The target is an HNH endonuclease signature motif containing protein from Acetobacter orientalis, possibly a single domain of it.

Target sequence: MSYDHEWRKFSLEYRELNPFCVFCLDEGIYNGKHIHVDHITPLEVDPSKKYDLTNLRSVCRSHHGQLTRNFLNTGKNELMEKDLKKI

Starting minibinder: MSLFERLFEKYKDKFKSPEIFEGMVENWERIYKRYKNKKITLLGRTFNSPEEFVEFLDEQLELAAKGEGMFYIKFPKQ

Folding the sequences together gives this model.
């Protein structure tokens, strides 16, 4: 699919340079477990940004799940204020 | 002072958490050391020297201070 061998190699290299979840970093936490490379503008919105380094971020499984739910509900690939307020 | 120490010193007061930034610089230095001062190829880019790698990092850190680029680092101001 869209996540072929080329993407897997690229995302591994991206995660080497960006090994921690950006939202956990906002909380002062180094979390490098189960990291996904997330497209800030999703592929289904703009596939031309697949390899655009400014369109990528490392996120943990938990925050990735929150982003996915928020995108399905609102069309925006971002955390809502309610997702951040526990911090 | 090493190239990575200079990079840390340049930006240590520009971001919210110097400790987090120090950890990121240490990570980038570990990547460089794995290549043993040889050509580095990452993200479809080739860096022919440690200076070129640090120049790339410096460019991305300047962008990060504007909320752009590939690195997410907390900004020093609220």
């Amino acid at each position: 699919m869209s996540y072929d061998h080329e993407w897997r190699k690229f995302s591994l290299e991206y995660r080497e340079l960006n090994p921690f979840c950006v939202f956990c970093l906002d909380e002062g936490i180094y979390n490098g477990k189960h990291i996904h490379v997330d497209h800030i503008t999703p592929l289904e919105v703009d596939p031309s940004k697949k390899y655009d380094l400014t369109n990528l971020r490392s996120v943990c499984r938990s925050h990735h799940g929150q982003l996915t739910r928020n995108f399905l509900n609102t069309g925006k690939n971002e955390l809502m204020e309610k997702d951040l307020k526990k911090i | 002072m090493s190239l990575f120490e200079r990079l840390f010193e340049k930006y240590k007061d520009k971001f919210k958490s110097p400790e987090i930034f120090e950890g990121m610089v240490e990570n980038w230095e570990r990547i460089y050391k794995r290549y043993k001062n040889k050509k580095i190829t990452l993200l479809g880019r080739t860096f022919n020297s440690p200076e070129e790698f640090v120049e790339f990092l410096d460019e991305q850190l300047e962008l990060a201070a504007k909320g752009e680029g590939m690195f997410y680092i907390k900004f020093p101001k609220q």

All structures and changes in binding described here were predicted by computation, and none was checked by experiment.

## Positions 20 and 72

The first mutant had methionine in place of Ile20 and histidine in place of Tyr72. Ile20, in the binder's second helix, lay against target Leu25, Gly28 and Tyr30, with a backbone hydrogen bond to Tyr30. Tyr72, in a loop, touched target Val22 and hydrogen-bonded to Asp26.

Predicted affinity rose, making this the best design so far. Met20 rested on target Leu25, Ile29 and Tyr30, without the hydrogen bond. His72 met a different patch, target Ile40, Thr54 and Arg57, and hydrogen-bonded to the backbone of Thr54 and Leu56. Either methionine's reach or histidine's polar ring could have been responsible.

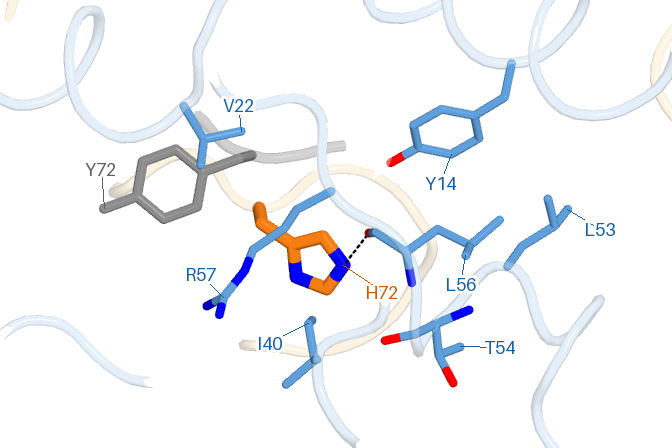
Histidine (orange) in place of Tyr72 (gray), with target residues in blue, including Val22, Ile40, Thr54, Leu56 and Arg57. Here and below, any dashes link polar atoms that lie close in one sampled model; a bond that most other predictions lack is treated as absent in the text.

## Position 43

Arginine was put in place of Leu43, a binder loop residue that nestled among target Phe10, Glu13, Tyr14, Leu17 and Leu53 and made a backbone hydrogen bond to Glu13.

Predicted affinity fell sharply, and no reliable complex emerged. This mostly hydrophobic pocket probably could not accommodate a long, charged side chain.

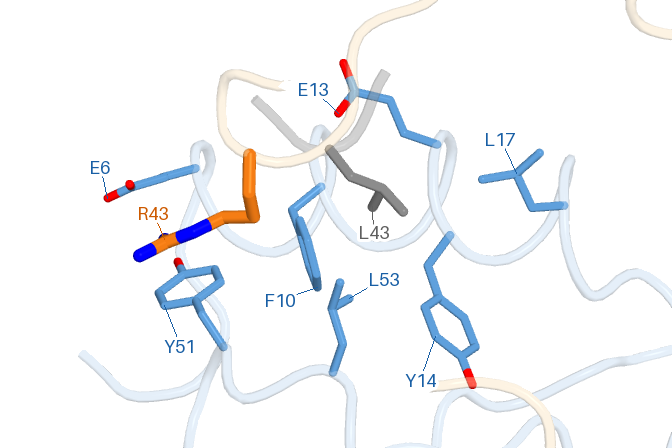
Arginine in place of Leu43, with target Phe10, Glu13, Tyr14, Leu17 and Leu53.

## Position 71

This mutant carried arginine in place of Phe71, a loop residue that leaned on target Asn18.

The result was a fall in predicted affinity. Arg71 touched target Val22 and formed a salt bridge with Asp26, and binder Phe56 reached target Leu53. However, binder Met70 lost its hold on target Tyr14 and Leu17, so the salt bridge may have come at the cost of the loop's fit.

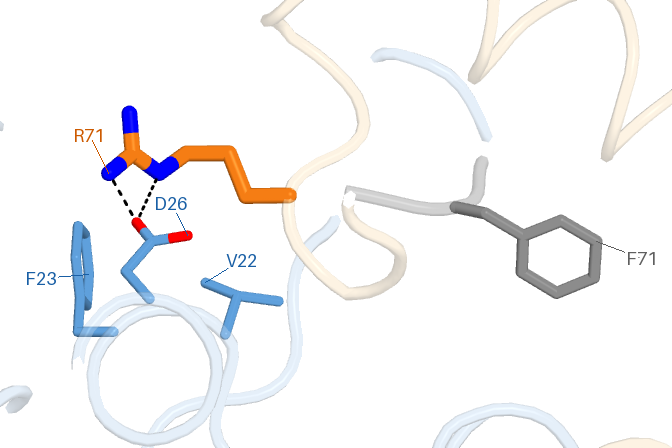
Arginine in place of Phe71 near target Val22, Phe23 and Asp26, with the old binder laid onto the new pose.

## Positions 23 and 31

The second helix received leucine in place of Gly23, which grazed target Tyr30, and methionine in place of Ile31, which lay against target Glu16 and Leu17.

Predicted affinity was essentially unchanged, and neither mutation was kept. Leu23 reached target Phe20 and Tyr30, Met31 retained isoleucine's partners, and binder His72 slipped off target Thr54. The extra hydrophobic contact apparently brought no net gain.

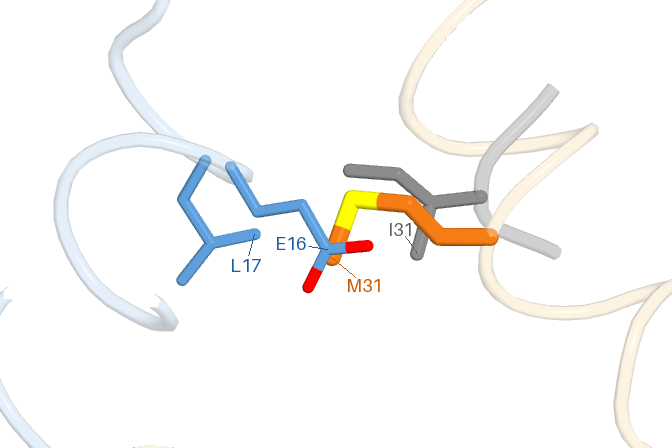
Methionine in place of Ile31, beside target Glu16 and Leu17.

## Position 56

In the binder's third helix, arginine went in place of Phe56, which only brushed target Leu17.

Predicted affinity dropped. Arg56 found no lasting partner, binder Leu43 lost target Leu17, and binder Met70 lost its backbone hydrogen bond to target Tyr14. The phenylalanine may have supported these loops from behind.

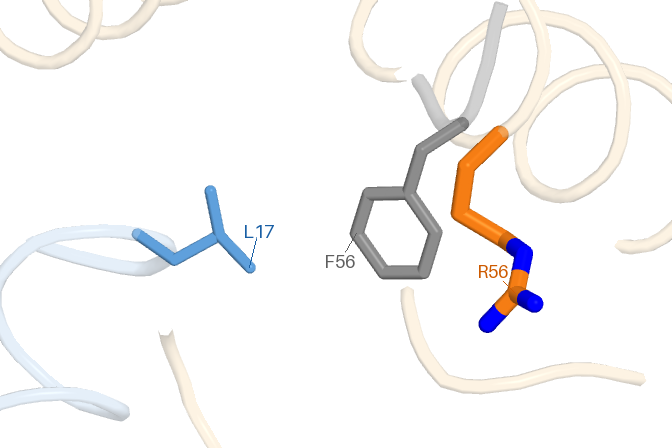
Arginine in place of Phe56, near target Leu17.

## Positions 31 and 53

Methionine in place of Ile31 was paired with aspartate in place of Phe53, in the third helix. Both original residues touched target Leu17, and Ile31 also touched Glu16.

A large fall in predicted affinity followed, with no dependable binding pose. Since Met31 had been tolerated in another pairing, suspicion fell on Asp53, which would put a charge against a hydrophobic surface.

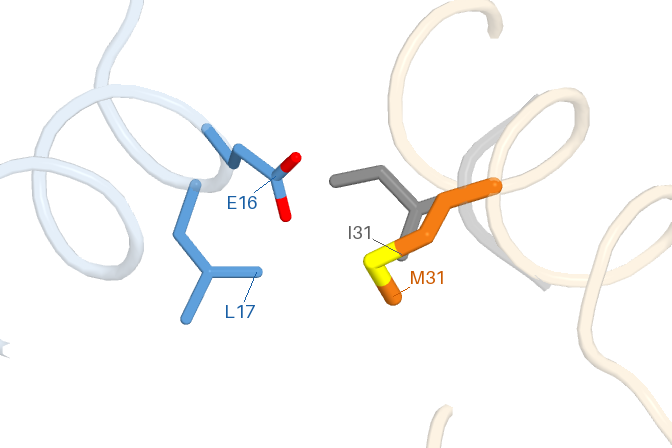
Methionine in place of Ile31 by target Glu16 and Leu17, with the mutant laid onto the earlier design's pose.

## Position 74

Here the mutation was glutamine in place of Lys74, a loop residue resting against target Asp26.

Predicted affinity held steady, and lysine was retained. Gln74 made the same contact, suggesting that a positive charge was not needed there.

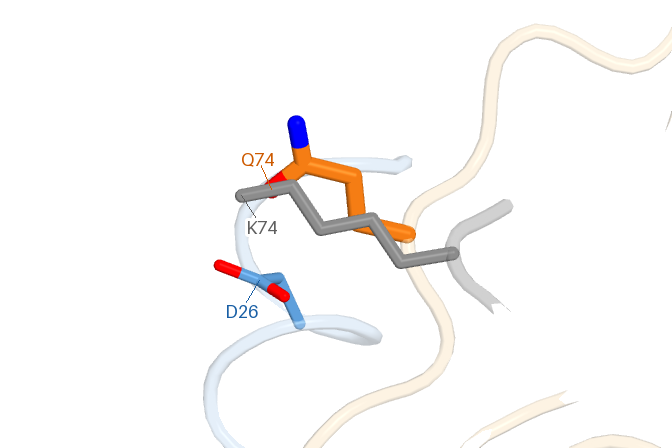
Glutamine in place of Lys74, next to target Asp26.

## Position 53

Methionine was tried in place of Phe53, whose ring sat against target Leu17.

The mutant's predicted affinity fell. Met53 scarcely reached that leucine, so a flexible hydrophobic chain seemed a poor substitute for the broad ring.

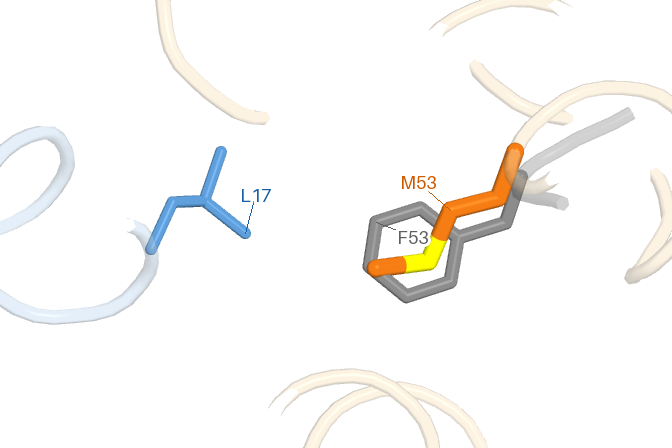
Methionine in place of Phe53, near target Leu17.

## Positions 30 and 43

This mutant combined lysine in place of Arg30, a helix residue with no consistent target contact, and glutamate in place of Leu43, which occupied the pocket by target Phe10 and Tyr14.

Predicted affinity fell steeply, and the binder could not be placed with confidence. Glu43 was the likelier cause, since it would bury a negative charge beside target Glu13, though it was not tested alone.

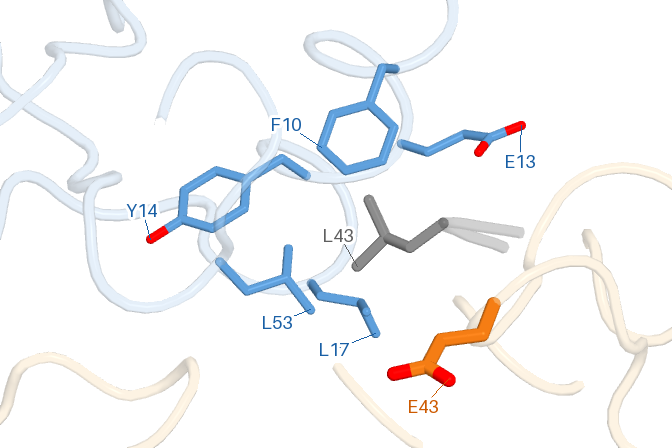
Glutamate in place of Leu43 among target Phe10, Glu13, Tyr14, Leu17 and Leu53, with the mutant laid onto the earlier design's pose.

## Positions 16 and 43

Arginine in place of Lys16, a loop residue that grazed target Asp26, came with asparagine in place of the pocket residue Leu43.

Predicted affinity was far lower, and the pose was again uncertain. A contribution from Arg16 could not be excluded, but the result suggested that the pocket disfavored even an uncharged polar side chain.

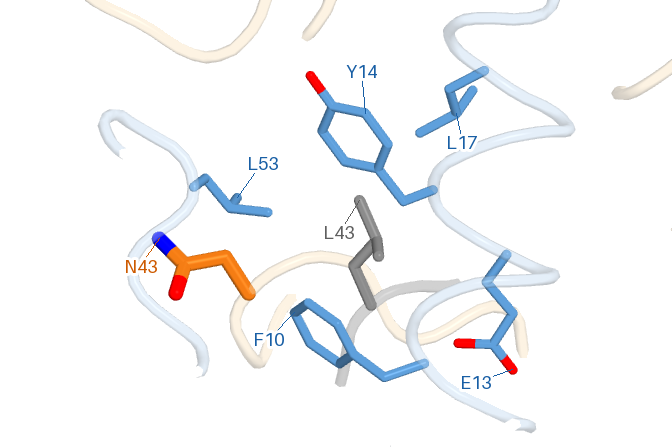
Asparagine in place of Leu43 among target Phe10, Glu13, Tyr14, Leu17 and Leu53, with the mutant laid onto the earlier design's pose.

## Position 23

Alanine was placed in the second helix in place of Gly23, at the edge of target Tyr30.

Little changed in predicted affinity, and glycine stayed. Ala23 made no persistent target contact, and binder His72 lost its packing against target Thr54. The added methyl group seemed to offer the interface nothing.

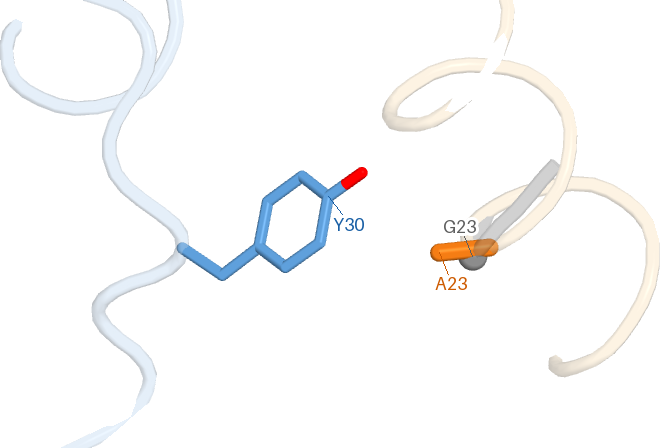
Alanine in place of Gly23, near target Tyr30.

## Position 43

The next mutant had alanine in place of Leu43, which spanned target Phe10, Glu13, Tyr14, Leu17 and Leu53.

Predicted affinity stayed about level, and the mutation was not adopted. Ala43 no longer reached the two leucines but kept the other contacts, including the backbone hydrogen bond to Glu13. Binder Leu42 gained target Glu16, while binder Met70 lost its hydrogen bond to target Tyr14 and binder His72 its packing on target Thr54. Being nonpolar apparently mattered more here than filling the pocket.

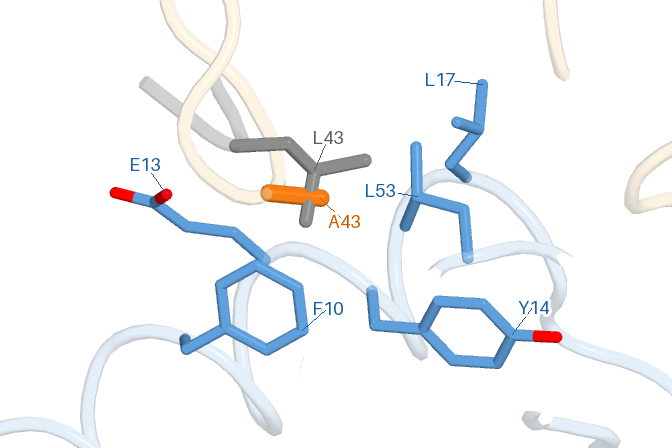
Alanine in place of Leu43, with target Phe10, Glu13, Tyr14, Leu17 and Leu53.

## Positions 27 and 31

The second helix took arginine in place of Asn27, which hydrogen-bonded to the backbone of target Glu16, and tryptophan in place of Ile31, which touched target Glu16 and Leu17.

Together they lowered predicted affinity. Arg27 lay against target Pro19 without the hydrogen bond, Trp31 touched only Glu16, and binder His72 left target Thr54. Either larger side chain may have fitted poorly along this stretch.

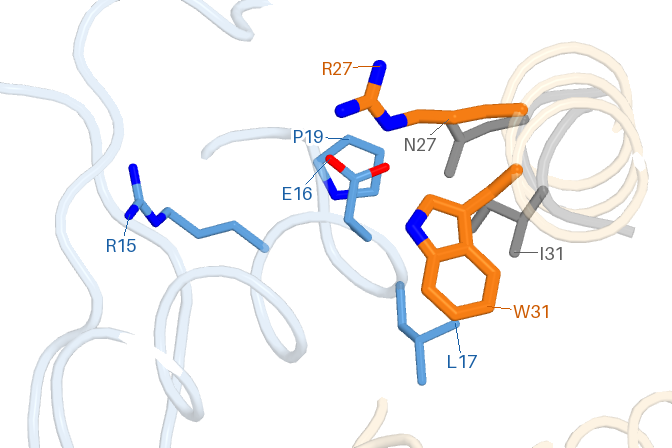
Arginine in place of Asn27 and tryptophan in place of Ile31, with target Arg15, Glu16, Leu17 and Pro19.

## Position 76

Near the binder's C-terminus, lysine was introduced in place of Pro76, a loop residue with no regular target contact.

Predicted affinity rose greatly, and this became the best design so far. Lys76 made no steady contact either. Binder Gly23 gained a backbone hydrogen bond to target Tyr30, while binder Leu43 lost target Leu17, Met70 its hydrogen bond to target Tyr14, and Phe71 its contact with target Asn18. A freer tail or the added charge may have helped, but the contacts did not explain so large a gain.

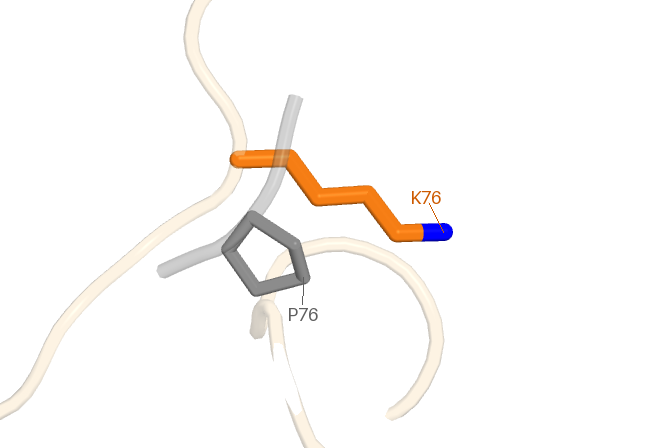
Lysine in place of Pro76, with no target residue close enough to draw.

## Position 17

Aspartate went in place of Ser17, which sat in the loop before the binder's second helix without a stable target contact.

Predicted affinity fell a long way. Asp17 just brushed target Tyr30, binder Met20 lost target Gly28 and Ile29, and binder Gly23 lost its hydrogen bond to Tyr30. The contacts that binder Leu43, Met70 and Phe71 had given up with Lys76 returned. The aspartate may have shifted the binder away from a better fit on the target's Tyr30 loop.

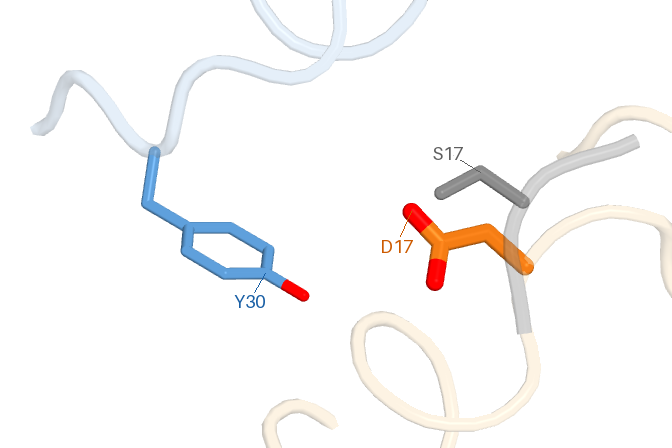
Aspartate in place of Ser17, near target Tyr30.

## Position 20

This mutant had valine in place of Met20, which stretched across target Leu25, Gly28, Ile29 and Tyr30.

Predicted affinity declined. Val20 kept Leu25 and Tyr30 and made a backbone hydrogen bond to the latter, but was probably too short to cover the rest of the loop.

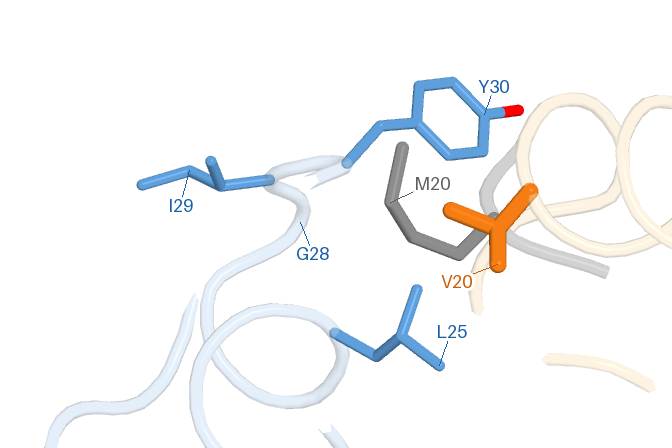
Valine in place of Met20, with target Leu25, Gly28, Ile29 and Tyr30.

## Position 55

Alanine was tested in place of Glu55, a residue of the third helix with no lasting target contact.

There was no appreciable change in predicted affinity, and glutamate remained. Ala55 also stayed clear of the target, consistent with a position outside the interface.

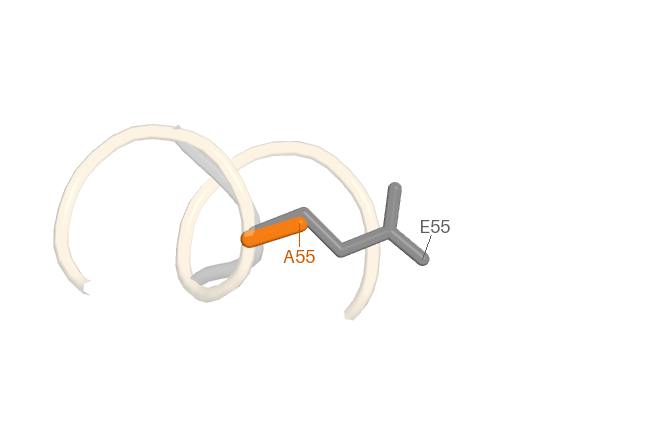
Alanine in place of Glu55, with no target residue close enough to draw.

## Positions 17 and 26

Aspartate in place of Ser17 was combined with aspartate in place of the binder's Glu26, in the second helix. Neither original residue touched the target consistently.

Predicted affinity dropped heavily. Asp17 hydrogen-bonded to target Tyr30 and binder Asp26 found no partner, while the other contacts shifted just as they had with Asp17 alone. That mutation was probably enough to account for the fall, despite its new hydrogen bond.

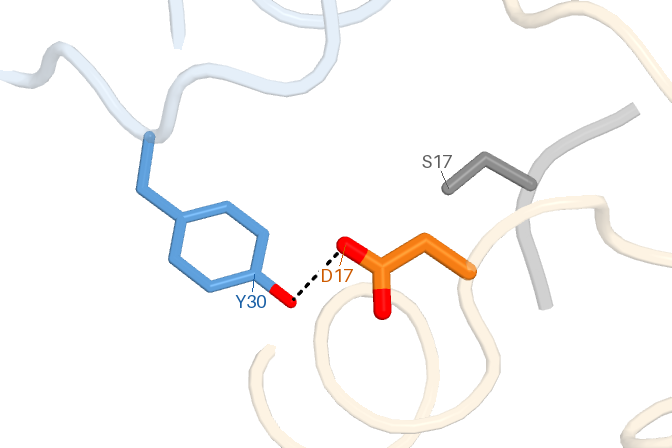
Aspartate in place of Ser17, beside target Tyr30.

## The best design

The best design overall carried methionine in place of Ile20, histidine in place of Tyr72 and lysine in place of Pro76. Its predicted affinity was far above that of the starting design, and its interface was modelled with confidence.

Final sequence: MSLFERLFEKYKDKFKSPEMFEGMVENWERIYKRYKNKKITLLGRTFNSPEEFVEFLDEQLELAAKGEGMFHIKFKKQ

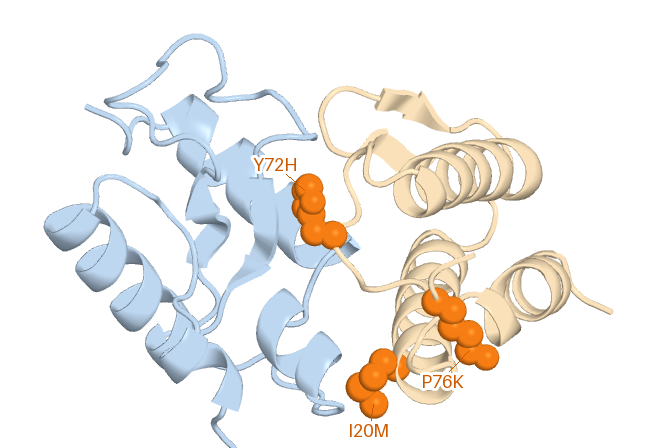
The whole final complex, with the target pale blue, the binder pale orange and the side chains that differ from the start as orange spheres.

## What the predictions favored

The predictions favored nonpolar cover for the target's helix from Phe10 to Leu17. Binder position 43 accepted leucine or alanine, whereas every mutant with a polar or charged residue there lost its pose. Target Leu17 was surrounded by binder Trp28, Ile31, Phe53 and Met70, with phenylalanine preferred to methionine at 53. Alongside, binder Asn27 hydrogen-bonded to the backbone of target Glu16, and Arg34 formed a salt bridge with its side chain.

At the target's Tyr30 loop, the predictions favored a long hydrophobic side chain at binder position 20, with backbone hydrogen bonds from binder Glu19 and Gly23. Binder His72 suited the exposed backbone of target Thr54 and Leu56, although its effect was never isolated. Lysine was strongly preferred to proline at binder position 76, for reasons that remained unclear.

The binder changes to avoid, by these predictions, were aspartate at 17 and probably at 53, arginine at 56 or 71, and arginine at 27 together with tryptophan at 31. A new salt bridge or hydrogen bond did not raise predicted affinity when nearby hydrophobic packing was lost with it.